# A nanobody against a DUF6852 domain

The starting design is a 120-residue nanobody (VHH) for which the prediction finds no reliable position on the target. That target is a DUF6852 domain-containing protein from Saprospiraceae, possibly just one domain of it.

Target sequence: MIQLDQIVAVNSKDTLYKAVASKSNGLILEDLSTGINGFFSGRLYQISPLDSMGLYILGGTMPLKEVYEIFISKEAEIPIPIETATEEEMKLFFQTIIPDYDPYKVKHRDMKKCLRWYHQLKQFSLIKKEENVSE

Starting nanobody: DVQLVESGGGLVQAGGSLGLSCAASGTTIKGRTLGWYRQAPGKQREMVATSFSASLAIYADSAKGRFTISRDNAKNTVYLQMNSLKPEDTAVYYCNYIDNFLGDDRLDYWGQGTQVTVSS

Predicted structure:
């Protein structure tokens, strides 16, 4: 189970944020690693919900949520690399776990970011395999 | 290709209300960032409201408290409900769709616009 509906990325920032409140022209975001709130202007920052992100595949894009569902389903069989893995390790991993990924459009830095976010989301319990929503 | 078609514009008296619609085709709006912008004659296009998700939106100062952005994923449509309209709200209103990919590859799509005129 993956809960991304309040999780955002901010361009030029390595960490993920949780949207806390809307203000005029921007958002109050909580840094997930520090718990510190800050104001981020929509005019000064490119704020992107992870629900709006995708990975290039041959013939289109795959929503990031779907990418991470695949990671969860395969993690017991295929270890998910950390972002400091080599470029060759990352390419092999993506070739194996998402065979349709577009190797011409997906850059090494995109793989690193995808992996970094996955591990951060797990660290903060925003990615779960359990039946938390089956009530 | 993504296409956005705005509708619902028109003439309304000050203090009135108007609902705008933006129907998207060629993509799904679920999980995407959509927004409403406006451009008055002789002025720059400005953000009015941006919906990042079903539960997360921001508004310009001029719109906050009066305008509401919403979406219907089943109808692939985004809305702007405008209440307590003022003559200053007179502008062409444009729907905006942002197609984000992993990384910084952002593509913006725009509709043709719908005219809103608020008479005093």
């Amino acid at each position: 189970m993956i809960q991304l509906d309040q999780i955002v990325a901010v361009n030029s920032k390595d960490t993920l944020y949780k949207a806390v409140a809307s203000k005029s022209n921007g958002l109050i975001l909580e840094d997930l690693s520090t718990g510190i709130n800050g104001f981020f202007s929509g005019r000064l920052y490119q704020i992107s919900p992870l629900d709006s992100m995708g990975l290039y595949i041959l013939g289109g894009t795959m929503p990031l949520k779907e990418v991470y569902e695949i990671f969860i389903s395969k993690e017991a069989e295929i270890p998910i690399p950390i972002e400091t893995a080599t470029e060759e390790e990352m390419k092999l991993f993506f070739q194996t776990i998402i065979p349709d990924y577009d190797p011409y459009k997906v850059k090494h830095r995109d793989m690193k970011k995808c992996l970094r976010w996955y591990h951060q989301l797990k660290q903060f319990s925003l990615i779960k395999k359990e039946e938390n929503v089956s009530e | 290709d993504v296409q956005l078609v705005e509708s619902g514009g028109g003439l309304v008296q000050a203090g009135g209300s108007l609902g705008l619609s933006c129907a998207a085709s060629g993509t799904t709006i679920k999980g995407r960032t959509l927004g409403w912008y406006r451009q008055a004659p002789g002025k720059q296009r400005e953000m009015v409201a941006t919906s990042f998700s079903a539960s997360l939106a921001i508004y310009a100062d001029s719109a906050k408290g009066r305008f509401t952005i919403s979406r219907d994923n089943a109808k692939n449509t985004v809305y702007l409900q405008m209440n307590s309209l003022k003559p200053e709200d007179t502008a062409v209103y444009y729907c905006n769709y942002i197609d984000n990919f992993l990384g910084d590859d952002r593509l913006d799509y725009w509709g043709q616009g719908t005219q809103v005129t608020v008479s005093s």

Every structure and verdict here reflects how a prediction model sees the interface, and none comes from an experiment. Numbering runs sequentially along each chain, without an antibody scheme. Each step alters the best design so far, called the reference, and is judged against it.

## CDR2 and the target strand around Ser22

The first change is Ala57Tyr in CDR2. Without a settled pose, the alanine has no contacts to describe. The change is predicted to be beneficial and enters the reference. Tyr57 hydrogen-bonds through its backbone to target Ser22. Alanine has the same backbone groups, so the side chain may help indirectly, perhaps by favoring an extended conformation.

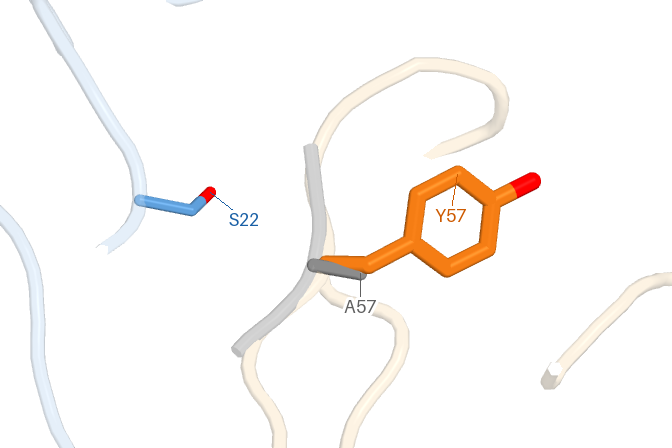
Ala57Tyr beside target Ser22, with the old side chain in gray, the new one in orange and the target in blue. The close-ups each come from a single predicted structure, whose polar contacts are dashed; the text goes by what most predictions agree on, which may be fewer bonds.

## CDR3 and the target helices

Leu102Val shortens a side chain that lies against target Leu55, Asp110, Cys114 and Trp117, while its backbone pairs with that of Gly54. The predicted effect is positive, and valine is kept. It preserves these contacts except Leu55, and adds target Met53, Leu64 and Lys113. Binder Asn100 also gains a hydrogen bond to target Ser52, and binder Asp104 bonds to target Ser12 and Gln46. A compact, branched side chain may let the whole loop seat better.

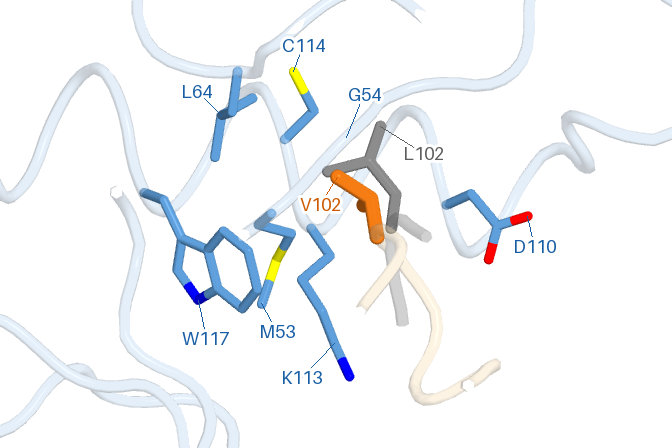
Leu102Val among target Met53, Gly54, Leu64, Asp110, Lys113, Cys114 and Trp117.

## The surface around target Leu27 and Pro49

Phe52Met in CDR2 comes with Arg106Gln in CDR3. The phenylalanine rests on target Leu27, Ile47 and Pro49, and the arginine on Gln46. The pair is predicted to be neutral, so the reference stands. Methionine keeps Ile47 and Pro49, and glutamine still meets Gln46, although binder Asp104 loses its bond to the target Ser12 backbone. A flexible hydrophobic chain apparently covers enough of this patch.

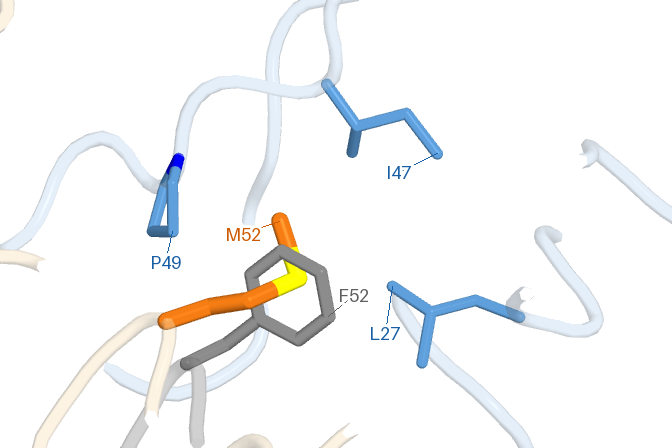
Phe52Met with target Leu27, Ile47 and Pro49.

Ile58Ala trims a CDR2 side chain lying across target Asn25, Gly26 and Leu27. This is predicted to be severely damaging, and isoleucine stays. The alanine variant can no longer be placed with confidence. Glycine leaves the target backbone exposed, and covering it with a substantial nonpolar group probably anchors CDR2.

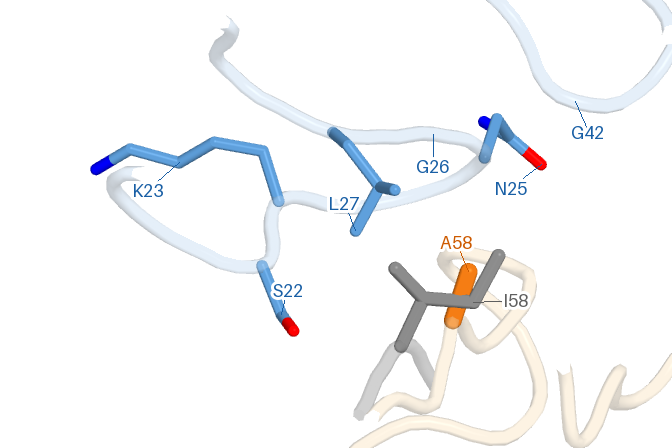
Ile58Ala near target Ser22, Asn25, Gly26 and Leu27.

Phe52Tyr adds a hydroxyl to the ring that contacts target Leu27, Ile47 and Pro49. It is expected to help and is carried forward. Tyrosine touches the same residues, while binder Asn100 loses contact with target Met53. No new hydrogen bond appears, so the contacts leave the gain unexplained.

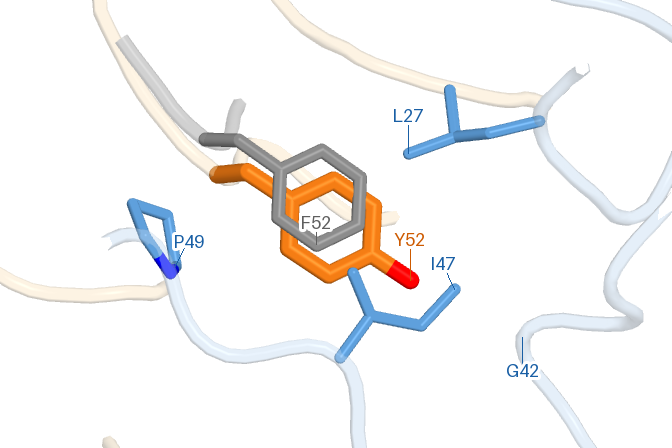
Phe52Tyr with target Leu27, Gly42, Ile47 and Pro49.

## CDR1 and CDR3 along target Gln46 to Thr61

The next step combines Thr33Val in CDR1 with Asn100Phe in CDR3. The threonine only grazes target Pro49 and Ser52. The asparagine touches and hydrogen-bonds to target Ser48, and pairs backbones with Gly54. Together the changes are predicted to be advantageous, and both are adopted.

Val33 now sits on target Pro49. Phe100 spreads over target Gln46, Ser48, Pro49 and Met53, pairing backbones with Ser52 as well as Gly54. Binder Arg32 gains contacts with target Asp51 and Ser52, and binder Leu56 with target Ala21. In exchange, binder Tyr59 and Asp61 lose hydrogen bonds to target Asn25 and Ser24, respectively, and binder Arg106 loosens from Gln46. Better nonpolar coverage of Pro49 is a plausible cause, but neither change can be credited alone.

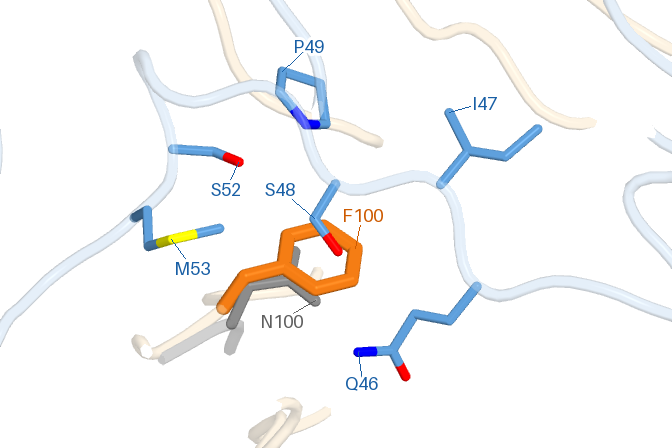
Asn100Phe against target Gln46, Ser48, Pro49, Ser52 and Met53.

Tyr57Phe and Phe101Leu follow together. The tyrosine's backbone bonds to target Ser22, and the phenylalanine leans on target Gly54, Tyr56 and Thr61. The combination is predicted to be tolerated, leaving the reference unchanged. Phe57 keeps the backbone bond, while Leu101 keeps the ring's partners and adds target Leu55. The hydroxyl at binder position 57 therefore seems dispensable.

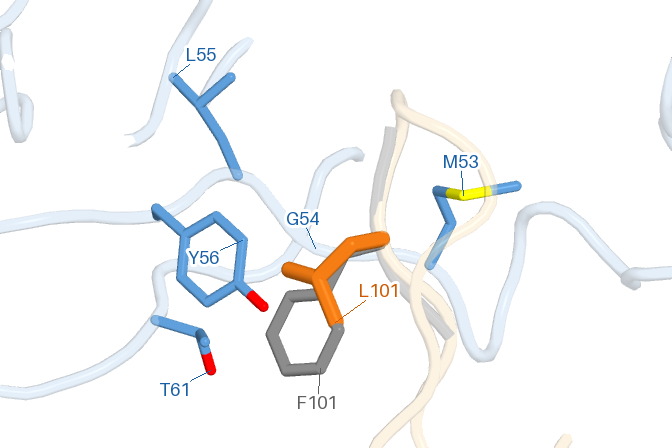
Phe101Leu with target Gly54, Leu55, Tyr56 and Thr61.

Arg32Lys is paired with Phe101Gly. The arginine bonds to the backbone of target Asp51 and touches Ser52, while the phenylalanine covers Gly54, Tyr56 and Thr61. The predicted effect is negative, and both are dropped. Lysine keeps only Ser52, and glycine merely brushes target Met53 and Gly54. Binder Phe100 and Val102 also lose target Pro49 and Met53, respectively. Glycine may both remove packing and loosen the loop, although this step does not isolate it.

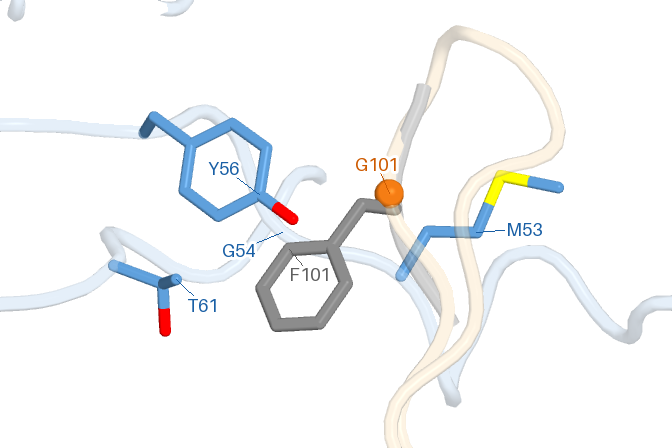
Phe101Gly with target Met53, Gly54, Tyr56 and Thr61.

Arg106Leu replaces a residue now in only light contact with target Gln46. It is predicted to impair binding and is not kept. Leucine actually sits more closely against Gln46, so the contacts do not account for the loss. This position may be largely exposed to water and better suited to a polar side chain.

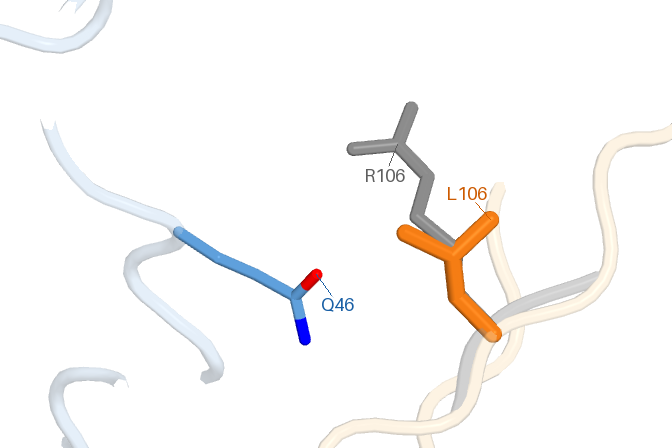
Arg106Leu beside target Gln46.

Phe101Leu now comes alone, again replacing the ring on target Gly54, Tyr56 and Thr61. The prediction is neutral, and phenylalanine remains. Leucine reaches the same residues plus target Leu55, which suggests that hydrophobic bulk matters more here than aromaticity.

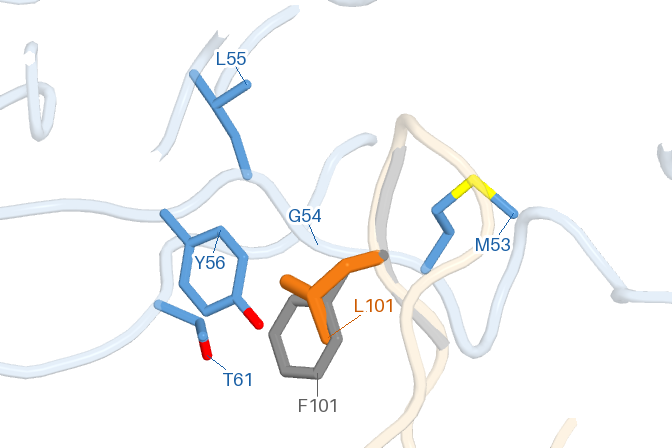
Phe101Leu among target Met53, Gly54, Leu55, Tyr56 and Thr61.

Asp99Leu removes a charge from a CDR3 residue that scarcely reaches target Ser52. It is expected neither to help nor to hurt, and is left behind. Leucine skims target Ser52, Met53, Gly54 and Thr61, and binder Tyr57 settles against target Ser22. The leucine probably buries too little surface to matter.

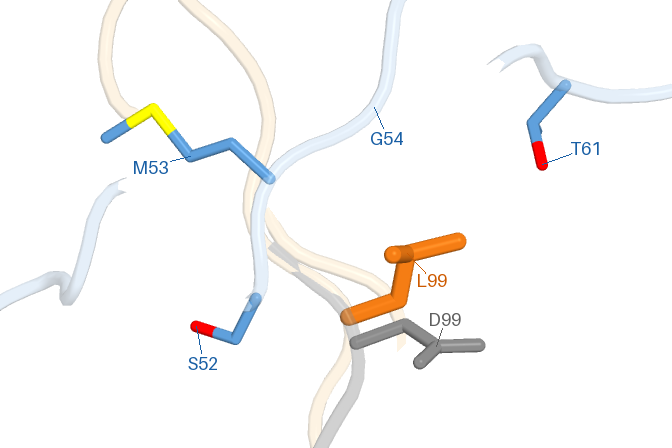
Asp99Leu near target Ser52, Met53, Gly54 and Thr61.

Phe100Arg puts a charged chain in place of the ring covering target Gln46, Ser48, Pro49 and Met53. This change is predicted to be deleterious, so the ring stays. Arginine hydrogen-bonds to Ser48 but gives up Pro49 and the backbone pairing with target Ser52. Binder Arg32 and Leu56 lose their recently gained contacts, while binder Tyr59 and Asp61 recover their earlier bonds. The arrangement resembles that seen with Asn100, suggesting that a ring over the proline is worth more than a polar bond to the serine.

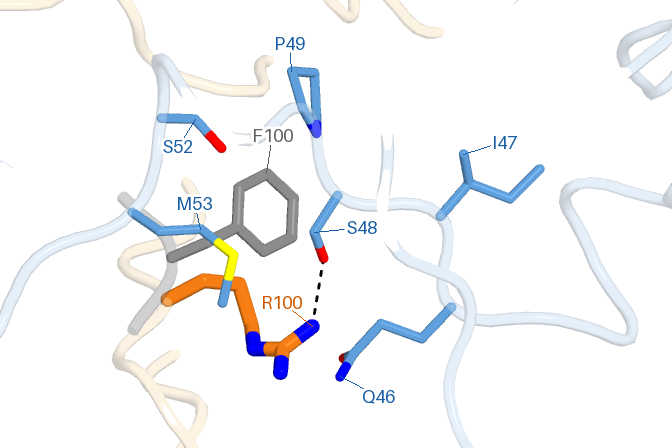
Phe100Arg against target Gln46, Ser48, Pro49, Ser52 and Met53.

## CDR2 over target Ile47

Tyr52Ile exchanges the ring on target Leu27, Ile47 and Pro49 for a branched aliphatic group. It is expected to hurt, and tyrosine is retained. Isoleucine reaches only Pro49. Binder Arg32 loses its bond to target Asp51, while binder Tyr59 and Asp61 again bond to target Asn25 and Ser24. Reach seems important, since phenylalanine, methionine and tyrosine all extend to Ile47.

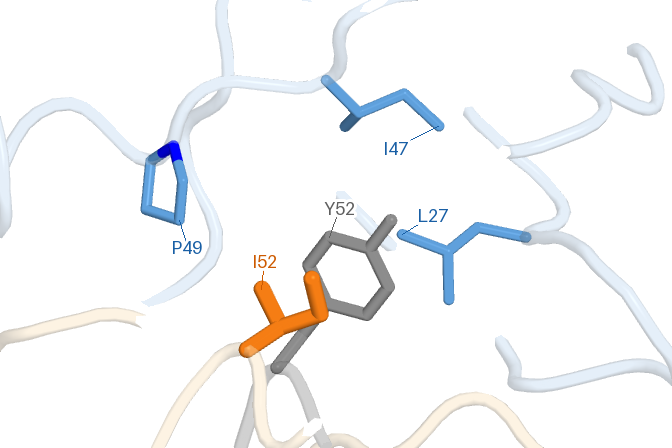
Tyr52Ile with target Leu27, Ile47 and Pro49.

## CDR3 between target Tyr56 and Lys113

Gly103Glu and Asp104Leu alter adjacent residues. The glycine lies lightly against target Asp110 and Lys113. The aspartate touches target Asn11, bonds through its backbone to Gln46 and forms a salt bridge with Lys113. The predicted effect is strongly negative, and the pair is discarded.

Glu103 contacts target Leu55, Tyr56, Val106 and Asp110 and bonds to the Tyr56 backbone, but Leu104 hardly meets Lys113. Binder Val102 gains target Leu55 and a backbone bond to Lys113, while losing its packing against Lys113 and Trp117. The missing salt bridge, a new negative charge beside Asp110 and the loss of glycine's flexibility could each contribute.

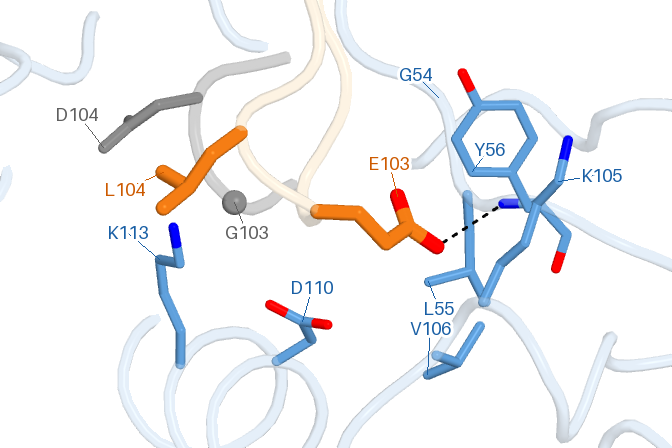
Gly103Glu and Asp104Leu near target Leu55, Tyr56, Val106, Asp110 and Lys113.

Phe101Met and Arg106Lys replace the ring on target Gly54, Tyr56 and Thr61 and the arginine that grazes Gln46. They are predicted to be tolerated, without displacing the reference. Both new residues preserve those contacts, and binder Val102 adds a backbone bond to target Lys113. Keeping position 101 hydrophobic and position 106 polar appears sufficient.

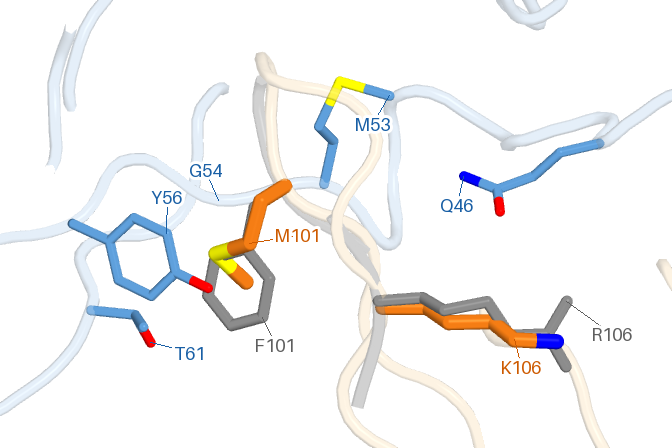
Phe101Met and Arg106Lys with target Gln46, Gly54, Tyr56 and Thr61.

## The target loops at Asp51 and Ser24

Arg32Ser shortens the CDR1 residue that bonds to the target Asp51 backbone and rests on Ser52. The change is predicted to be neutral and is not adopted. Serine loses the bond and retains only a faint contact with Ser52. That bond thus seems to contribute little, making it an unlikely explanation for the earlier setbacks in which it disappears.

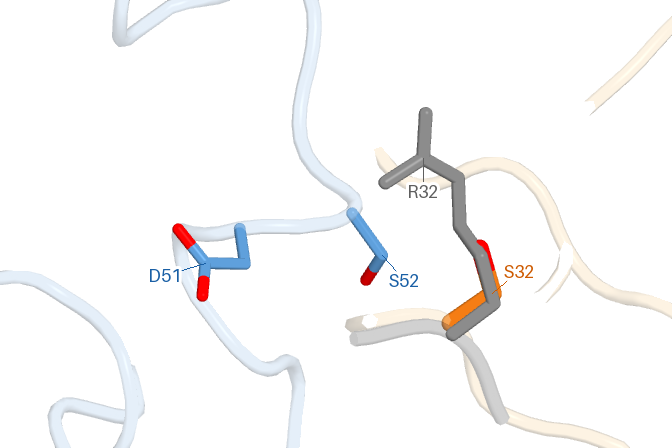
Arg32Ser beside target Asp51 and Ser52.

Ala54Glu and Tyr59Thr both lie in CDR2. The alanine has no persistent target partner, and the tyrosine just brushes target Ser24 and Asn25. The pair is predicted to improve binding and joins the reference. Glu54 likewise finds no steady partner, whereas Thr59 pairs backbones with Ser24. Threonine's preference for extended conformations may support this pairing, but an indirect contribution from glutamate cannot be excluded.

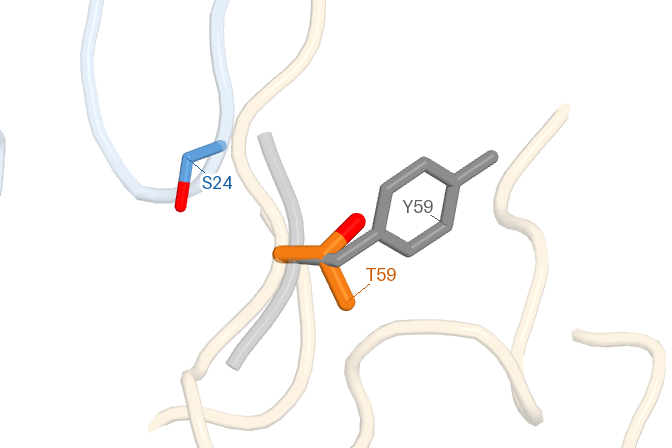
Tyr59Thr beside target Ser24.

## The whole interface

The best design carries Thr33Val, Phe52Tyr, Ala54Glu, Ala57Tyr, Tyr59Thr, Asn100Phe and Leu102Val. It is predicted to be far better than the start, with a confidently modelled interface.

Final nanobody: DVQLVESGGGLVQAGGSLGLSCAASGTTIKGRVLGWYRQAPGKQREMVATSYSESLYITADSAKGRFTISRDNAKNTVYLQMNSLKPEDTAVYYCNYIDFFVGDDRLDYWGQGTQVTVSS

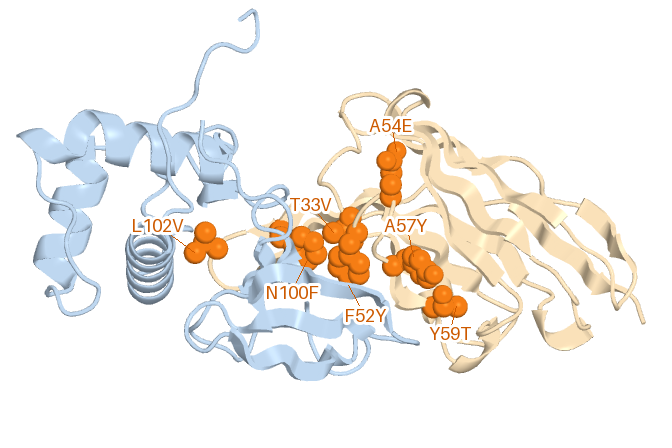
The final complex, with the target in pale blue, the binder in pale orange and side chains that differ from the start as orange spheres.

The predictions favor a binder that combines backbone hydrogen bonds with well-fitted nonpolar side chains. In CDR2, Tyr57 and Thr59 bond through their backbones to target Ser22 and Ser24, Leu56 covers target Ala19 and Ala21, and Ile58 anchors on target Asn25 to Leu27. Either tyrosine or phenylalanine appears to suit position 57. Around target Pro49, the favored binder residues are Val33 and the aromatic Tyr52 and Phe100.

Further along CDR3, the predictions favor a sizeable hydrophobic residue at 101, whether phenylalanine, leucine or methionine, and a compact valine at 102 against the target helices. They also favor keeping Gly103 together with Asp104, which pairs with target Lys113. Binder Asp105 bonds to target Tyr56, though its importance is untested, and positions 32 and 99 appear more permissive. The changes to avoid, by these predictions, are alanine at 58, isoleucine at 52, arginine at 100, leucine at 106, probably glycine at 101, and glutamate at 103 combined with leucine at 104.